Changes to a nanobody directed at a Rozella allomycis Vac14 domain-containing protein

The target is the vacuole morphology and inheritance protein 14 domain-containing protein of Rozella allomycis, and the sequence used may be just one domain of it. The binder is a 119-residue nanobody (VHH). Structures and outcomes alike are a model's predictions, and none is a laboratory measurement.

Target sequence: MASEQQVLFKNLSDKLYEKRKIAAIEVERSVKDMWQNRDIAKIKQTIEYLSQEFAFSVFPNSRNGGLIGLAAVAIAMGEVIS

Starting nanobody: QVKLQESGGGLVQPGESLTLSCAVSVRFFSFVTLGWYRQAPGKQREMVASISIGDDTTYLDSVKGRFTVSRDNTKNTVKLQMNSLKPEDTAIYYCNANSIRGGREYDYWGQGTQVTVSS

The predicted pose of the binder on its target:
């Protein structure tokens, strides 16, 4: 019982760089879609989720996944604002 | 702490309807996949319905068209509308939540609610 979005969040913390890279690109796309739909609340929830459930983990791969995901959000927001 | 509380089970006659509800106490409910499972006596637990983060749904073939799963992200609930109930639907129904935390998958289960369809 796994959705494509569940796989995305699992892959952000994967040991394989290519899986992490693909997941980061999907986070960027998802955030741009949220912005186009004016769903600022969902963008905020995504930042909080990646921060609290990934970046603050005691596990190094989880922290890495959180930081990669948050960087992807920042890149997406920088592109849509410019 | 994650807590799941099912409600809405009971005894009904064939052809009747029931609505099961599950209150889910979990952080970031919008990022959780939710589902309903059932277990009849002497049988293995089986997935009945699942609803993803993106609201995509999946159903057991034998309930397709009769059961509908839905979620309310403002009330932190998942519901199962069960129509045209049959005796073979008799089982304990369990609410399930699947969370991804730090890339790891976690499953949480309620205690179950009995659904009995008289023969």
């Amino acid at each position: 019982m796994a959705s494509e979005q569940q796989v995305l969040f699992k892959n952000l913390s994967d040991k394989l760089y290519e899986k992490r890279k693909i997941a980061a690109i999907e986070v960027e796309r998802s955030v741009k879609d949220m912005w186009q739909n004016r769903d600022i609340a969902k963008i905020k929830q995504t930042i909080e989720y990646l921060s609290q459930e990934f970046a603050f983990s005691v596990f190094p791969n989880s922290r890495n996944g959180g930081l990669i995901g948050l960087a992807a959000v920042a890149i997406a927001m920088g592109e849509v604002i410019s | 702490q994650v807590k799941l509380q099912e409600s809405g089970g009971g005894l009904v006659q064939p052809g009747e309807s029931l609505t099961l509800s599950c209150a889910v106490s979990v952080r970031f409910f919008s990022f959780v996949t939710l589902g309903w499972y059932r277990q009849a006596p002497g049988k293995q637990r089986e997935m009945v319905a699942s609803i993803s983060i993106g609201d995509d749904t999946t159903y057991l073939d034998s309930v397709k068209g009769r059961f509908t799963v839905s979620r309310d992200n403002t009330k932190n609930t998942v519901k199962l509308q069960m129509n045209s109930l049959k005796p073979e639907d008799t089982a304990i129904y369990y609410c399930n939540a699947n969370s991804i935390r730090g890339g790891r998958e976690y499953d949480y289960w309620g205690q179950g609610t009995q659904v009995t369809v008289s023969s």

The site is mostly helical. It includes target Q5, Q6, F9, K10 and S13, a second helical stretch from K42 to F54, and N61 and S62. Target M1, A2, S3 and F59 lie in loops. Numbering is sequential along each chain and follows no antibody scheme. Each mutant is made from the best design so far, initially the starting nanobody, and compared with it.

Mutant 1. R27K and T33I, both in CDR1, give a much lower predicted affinity. Binder R27 had hydrogen-bonded to target Q52 and formed a salt bridge with E53, while binder T33 had hydrogen-bonded to target Q6. The mutant cannot be placed reliably on the target. Lysine keeps the charge but offers fewer hydrogen-bond donors, and isoleucine has no hydroxyl, so either loss could matter.

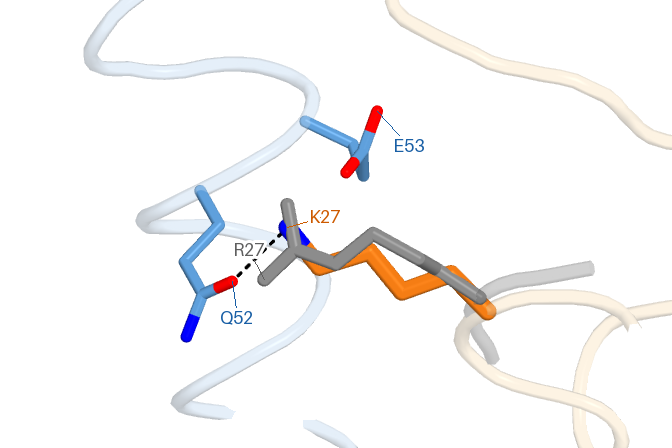
R27K beside target Q52 and E53, with the old side chain gray, the new one orange and target residues blue. Here and below, any dashes link polar atoms that lie close in one sampled model; the text follows the consensus of the predictions, so the two can differ.

Mutant 2. With F28L in CDR1 and I100F in CDR3, the design is far inferior by the score. Binder F28 had rested against target E48, Y49, Q52 and E53, and binder I100 against target Q6, F9 and K10, with a backbone hydrogen bond to Y49. No dependable binding mode emerges. Leucine may cover too little of the helix, or the new ring may crowd its surroundings.

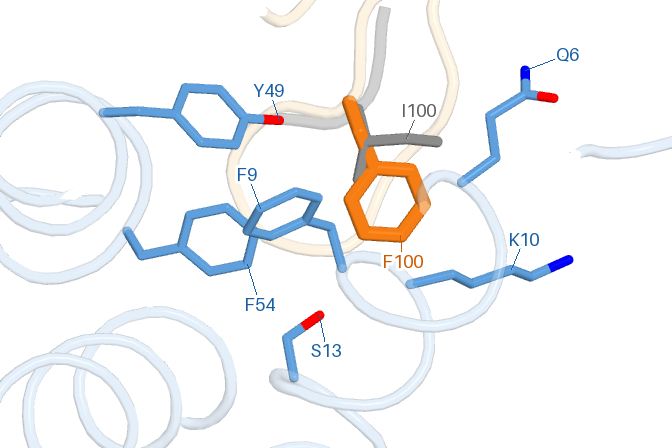
I100F with target Q6, F9, K10, S13, Y49 and F54.

Mutant 3. S30Y in CDR1 and S50F in CDR2 lower predicted affinity sharply. Binder S30 had only grazed target K42 and Q45, and binder S50 had no consistent contact. The modelled complex becomes uncertain, which lost contacts hardly explain. Two rings replacing small serines may simply lack room.

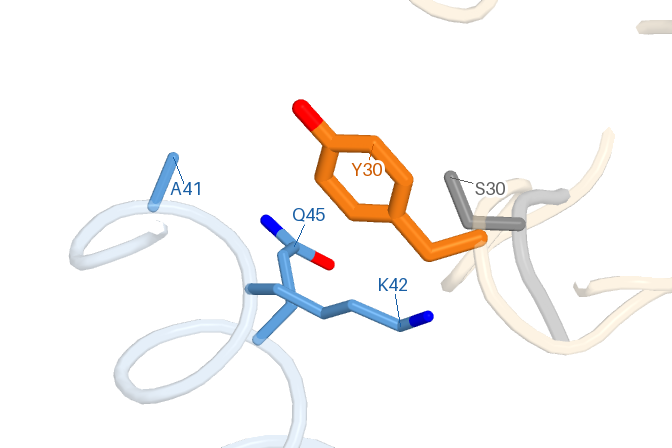
S30Y with target A41, K42 and Q45.

Mutant 4. The pairing of S50K in CDR2 with G102I in CDR3 is markedly inferior by the score. Binder G102 had used its backbone to hydrogen-bond with the backbone of target E53 and with S62. The mutant finds no reliable placement. Branched isoleucine may disfavor a turn that glycine allows, although binder position 50, with no lasting target contact, has again been enlarged too.

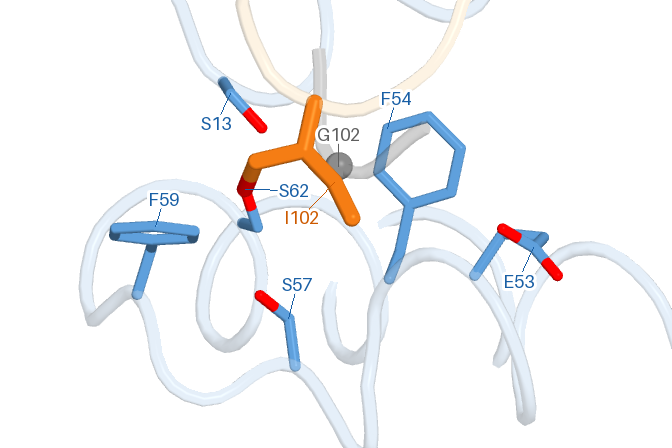
G102I with target S13, E53, F54, S57, F59 and S62.

Mutant 5. Predicted affinity is lower with R104E and E105T, both in CDR3. Binder R104 had lain against target F59, and the glutamate makes no persistent contact. Binder E105 had formed a salt bridge with target K10, which the shorter, neutral threonine only brushes. Either loss could account for the decline.

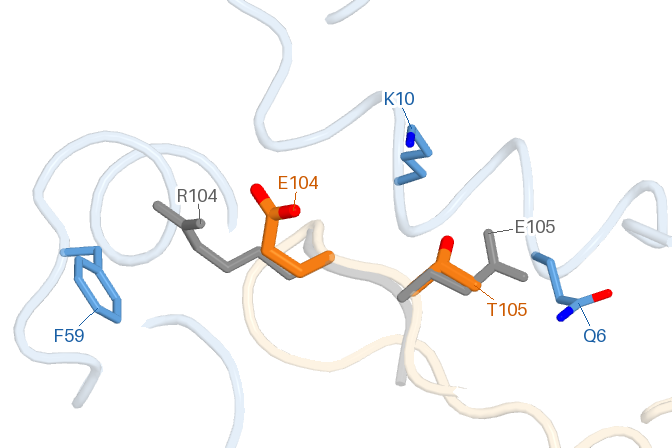
E105T and R104E with target Q6, K10 and F59.

Mutant 6. With S30D in CDR1 and I53M in CDR2, the design is superior by the score. Where serine made only glancing contact, binder D30 forms a salt bridge with target K42 and a hydrogen bond to Q45. Binder M53 lies against target Q5 and F9, whereas isoleucine met Q5 and Q6. A carboxylate suits the lysine, and flexible methionine suits the aromatic ring, so both plausibly help. This becomes the best design so far.

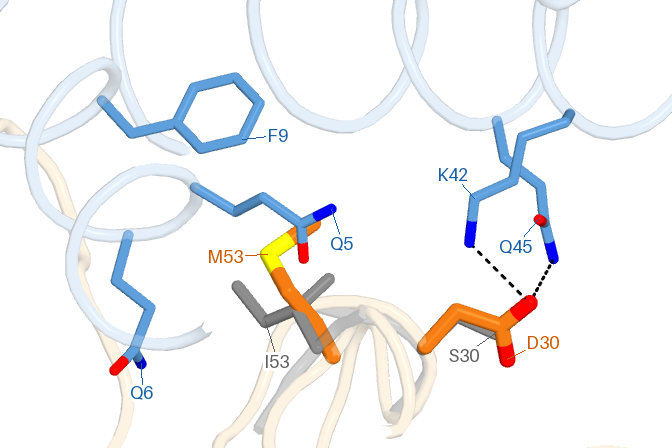
I53M and S30D with target Q5, Q6, F9, K42 and Q45.

Mutant 7. F28L in CDR1, now with S52Y in CDR2, yields a much lower predicted affinity. Binder F28 had covered target E48, Y49, Q52 and E53, while binder S52 had scarcely reached target Q5. The model settles on no trustworthy complex. This second setback with F28L suggests that the ring matters, but the bulky tyrosine is an equally untested explanation.

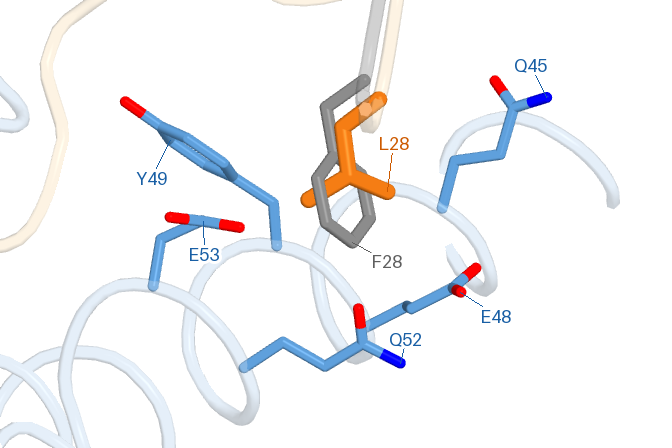
F28L with target Q45, E48, Y49, Q52 and E53.

Mutant 8. S52G and G54R, both in CDR2, leave the design about level by the score. Binder position 52 trades slight contact with target Q5 for slight contact with S3. Binder R54 leans on target Q5, which glycine only skimmed, and hydrogen-bonds to target S30. Binder D30, however, loses its hydrogen bond to target Q45. Gain and loss may cancel, and neither change is kept.

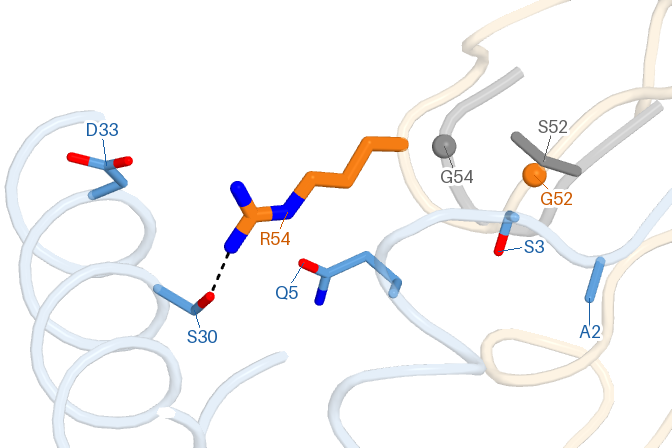
G54R and S52G with target A2, S3, Q5, S30 and D33.

Mutant 9. With S52L in CDR2 and G102Q in CDR3, predicted affinity is far lower. Binder L52 meets target A2 and Q6, where serine had just grazed Q5. Binder Q102 retains glycine's backbone bonds to target E53 and S62 and adds hydrogen bonds to S57 and the Q52 backbone. Binder F31, I100 and G103 also gain contacts. These additions do not explain the result, though strain from enlarging two small residues is possible.

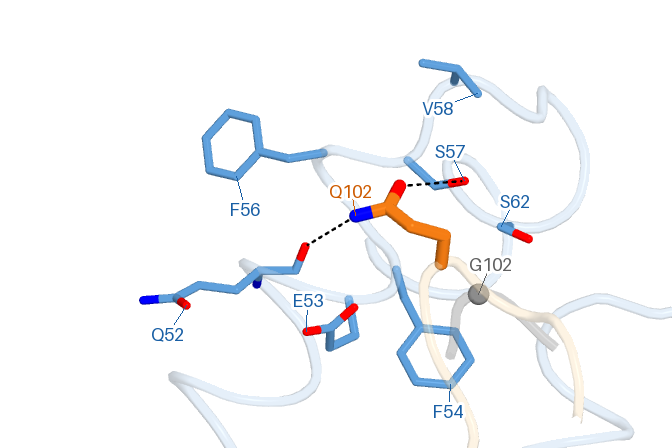
G102Q with target Q52, E53, F54, F56, S57, V58 and S62.

Mutant 10. G54Y in CDR2 with R104E in CDR3 is inferior by the score. Binder Y54 makes fuller contact with target Q5 than glycine did, and binder T33 now presses against target Q6. Binder E104 again fails to hold arginine's contact with target F59, a loss that may outweigh those gains.

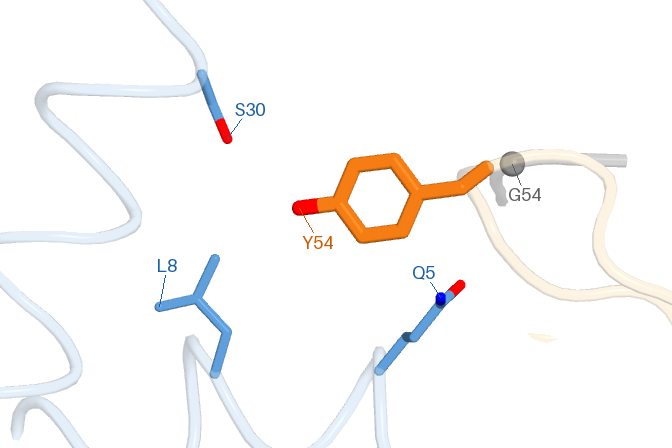
G54Y with target Q5, L8 and S30.

Mutant 11. F28I in CDR1 and R101N in CDR3 bring predicted affinity down steeply. Binder F28 had spanned target E48, Y49, Q52 and E53, and binder R101 had lain along target E53. The mutant has no well-defined position on the target. It gives up both a broad ring and a positive charge beside an acidic patch, and their effects cannot be separated.

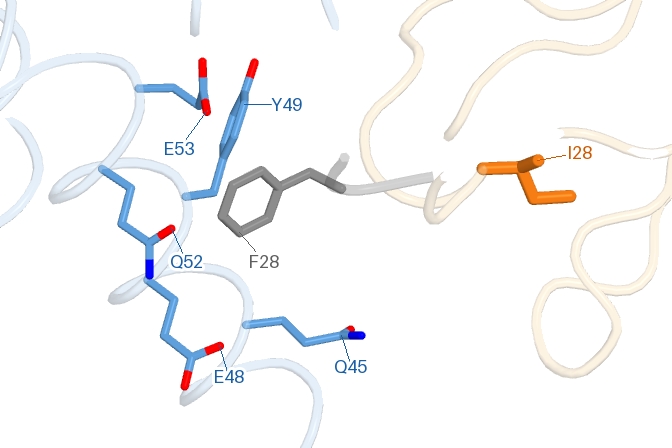
F28I, laid onto the earlier design's pose, with target Q45, E48, Y49, Q52 and E53.

Mutant 12. Predicted affinity is essentially unchanged by F31M in CDR1 and G103Q in CDR3. Of target F9, Q45, T46 and Y49, which binder F31 touched, methionine keeps only Y49, adding a backbone hydrogen bond to Q6. Binder Q103 turns glycine's faint contacts into packing on target S13 and N61 and hydrogen bonds with S13 and S62. Elsewhere, binder D30, T33 and N98 gain contacts, while I100 loses target F9 and G102 loses target S62. Polar gains may offset lost packing, and the changes are not retained.

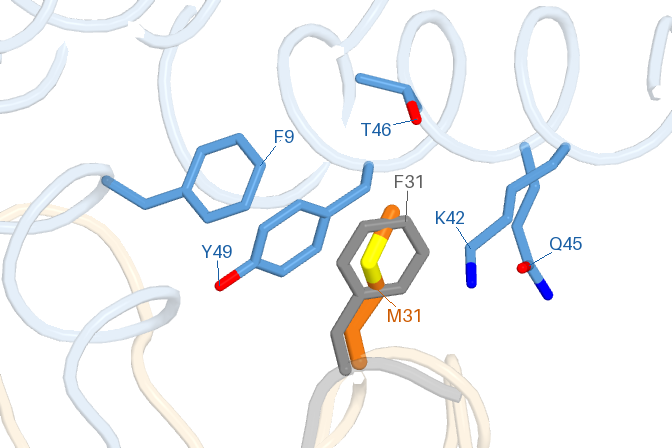
F31M with target F9, K42, Q45, T46 and Y49.

Mutant 13. Combining R27F in CDR1 with N98G in CDR3 makes the design far inferior by the score. Binder R27 had bonded to target Q52 and E53, and the backbone of binder N98 to target Q6. No credible arrangement of the two chains is found. Phenylalanine cannot reproduce arginine's polar bonds, and glycine, though able to make a backbone bond, may loosen the loop.

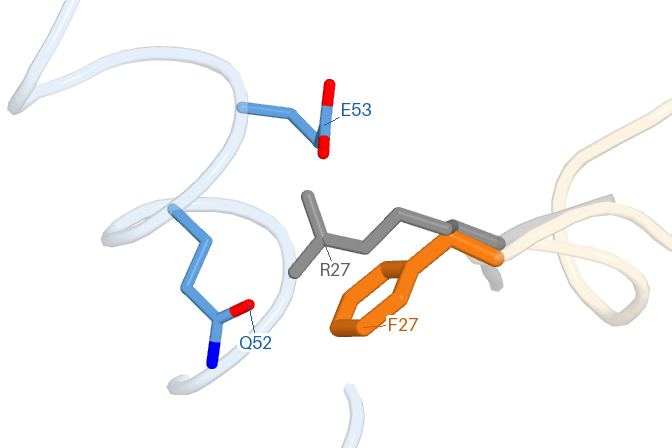
R27F, laid onto the earlier design's pose, with target Q52 and E53.

Mutant 14. With S99R and I100V, both in CDR3, predicted affinity is higher. Binder S99 had only brushed target Q6, whereas arginine forms a salt bridge with target E53. Binder V100 gives up target F9 but keeps Q6, K10 and the backbone bond to Y49. Binder N98 and E105 now pack against target A2, and E105 also against K10. The new charge pair is a likely contributor, although it is not tested alone. Both changes enter the best design so far.

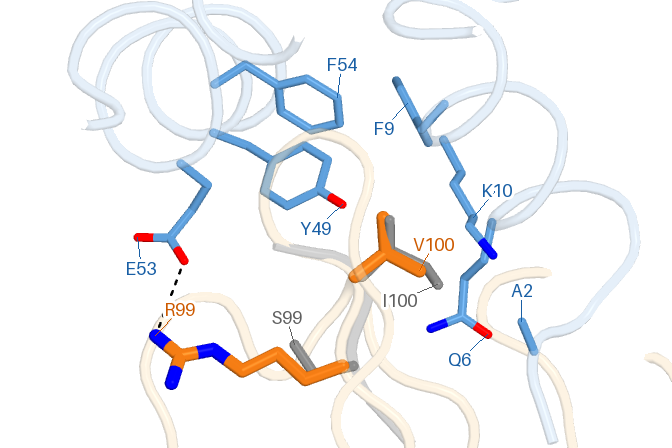
I100V and S99R with target A2, Q6, F9, K10, Y49, E53 and F54.

Mutant 15. T33P in CDR1 and M53I in CDR2 leave the design greatly inferior by the score. Binder T33 had hydrogen-bonded to target S3 and Q6, and binder M53 had rested on target Q5 and F9. The complex is no longer modelled with confidence. Isoleucine was compatible with a defined complex in the starting design, so suspicion falls more on proline, which lacks both a hydroxyl and a backbone NH.

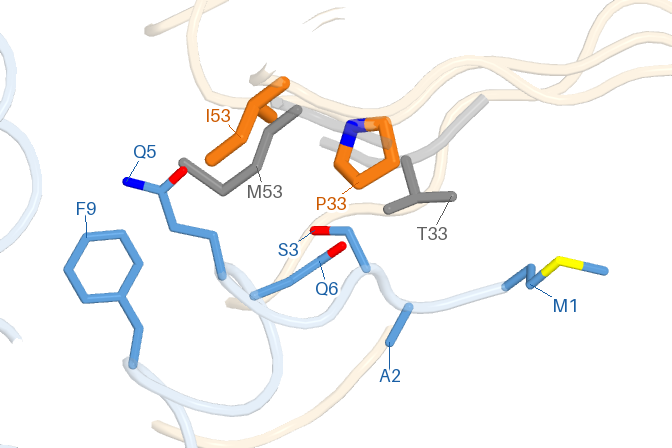
M53I and T33P with target M1, A2, S3, Q5, Q6 and F9.

Mutant 16. V32L in CDR1 with R104E in CDR3 is superior by the score. Binder L32, like valine, has only marginal contact with target Q6. Binder E104 preserves arginine's contact with target F59, unlike in mutants 5 and 10, while binder E105 loses some packing on target K10. The contacts do not explain the gain. Leucine or the earlier CDR3 changes may position the loop so that glutamate is accommodated. This is now the best design so far.

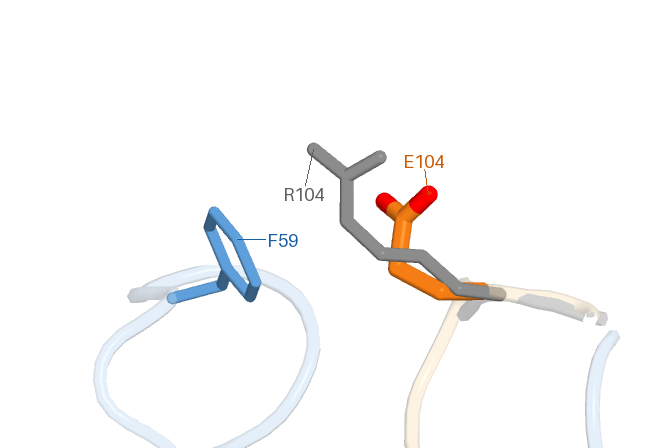
R104E with target F59.

Mutant 17. N96V and G103L, both in CDR3, result in a much lower predicted affinity. Binder position 96 loses its faint contact with target M1. Binder L103 keeps glycine's backbone bond to target S62 and adds packing on S13, and binder N98 gains a hydrogen bond to target Q6. These contacts do not account for the drop. Since glutamine was tolerated at 103 in mutant 12, a nonpolar group in polar surroundings, or a disturbed loop base at 96, seems likelier than bulk alone.

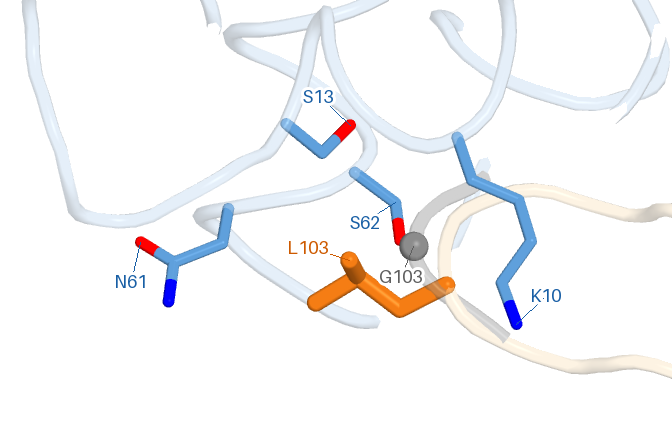
G103L with target K10, S13, N61 and S62.

The best design overall is mutant 16, which carries S30D, V32L, I53M, S99R, I100V and R104E. Its predicted affinity is far higher than that of the starting nanobody, and its interface is modelled with confidence.

Final nanobody: QVKLQESGGGLVQPGESLTLSCAVSVRFFDFLTLGWYRQAPGKQREMVASISMGDDTTYLDSVKGRFTVSRDNTKNTVKLQMNSLKPEDTAIYYCNANRVRGGEEYDYWGQGTQVTVSS

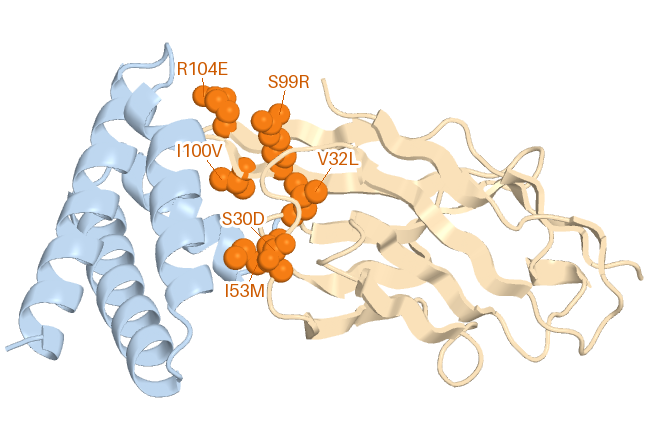
The whole final complex, with the target pale blue, the binder pale orange and side chains that differ from the start as orange spheres.

The predictions favor a binder that covers target F9 and Y49 with nonpolar side chains and satisfies the polar groups around them. In CDR1, this means an aromatic ring at 28 against target E48, Y49, Q52 and E53, aspartate at 30 by target Q45, and threonine at 33 to bond with target S3 and Q6. Binder F31 packs on target F9, Q45 and Y49, though methionine is tolerated alongside G103Q. In CDR2, methionine at 53 covers target Q5, Q6 and F9.

In CDR3, the predictions favor arginines at 99 and 101 for target E53, a compact branched residue at 100 against target Q6 and K10, and glutamate at 105 for K10. The backbones of binder G102 and G103 bond to target E53 and S62, respectively. Binder position 104 fares best when it stays against target F59. The early salt bridges from binder R27 and D30 are absent from the final model, although both mutants replacing R27 fare poorly.

The predictions disfavor aliphatic replacements for binder F28, loss of the hydroxyl at 33, a ring at 30 or 100, and bulky residues at 50, 52 or 102. Every mutant carries two changes, so these preferences remain inferences. Added contacts alone do not ensure higher predicted affinity, and a change such as R104E can fare differently depending on what accompanies it.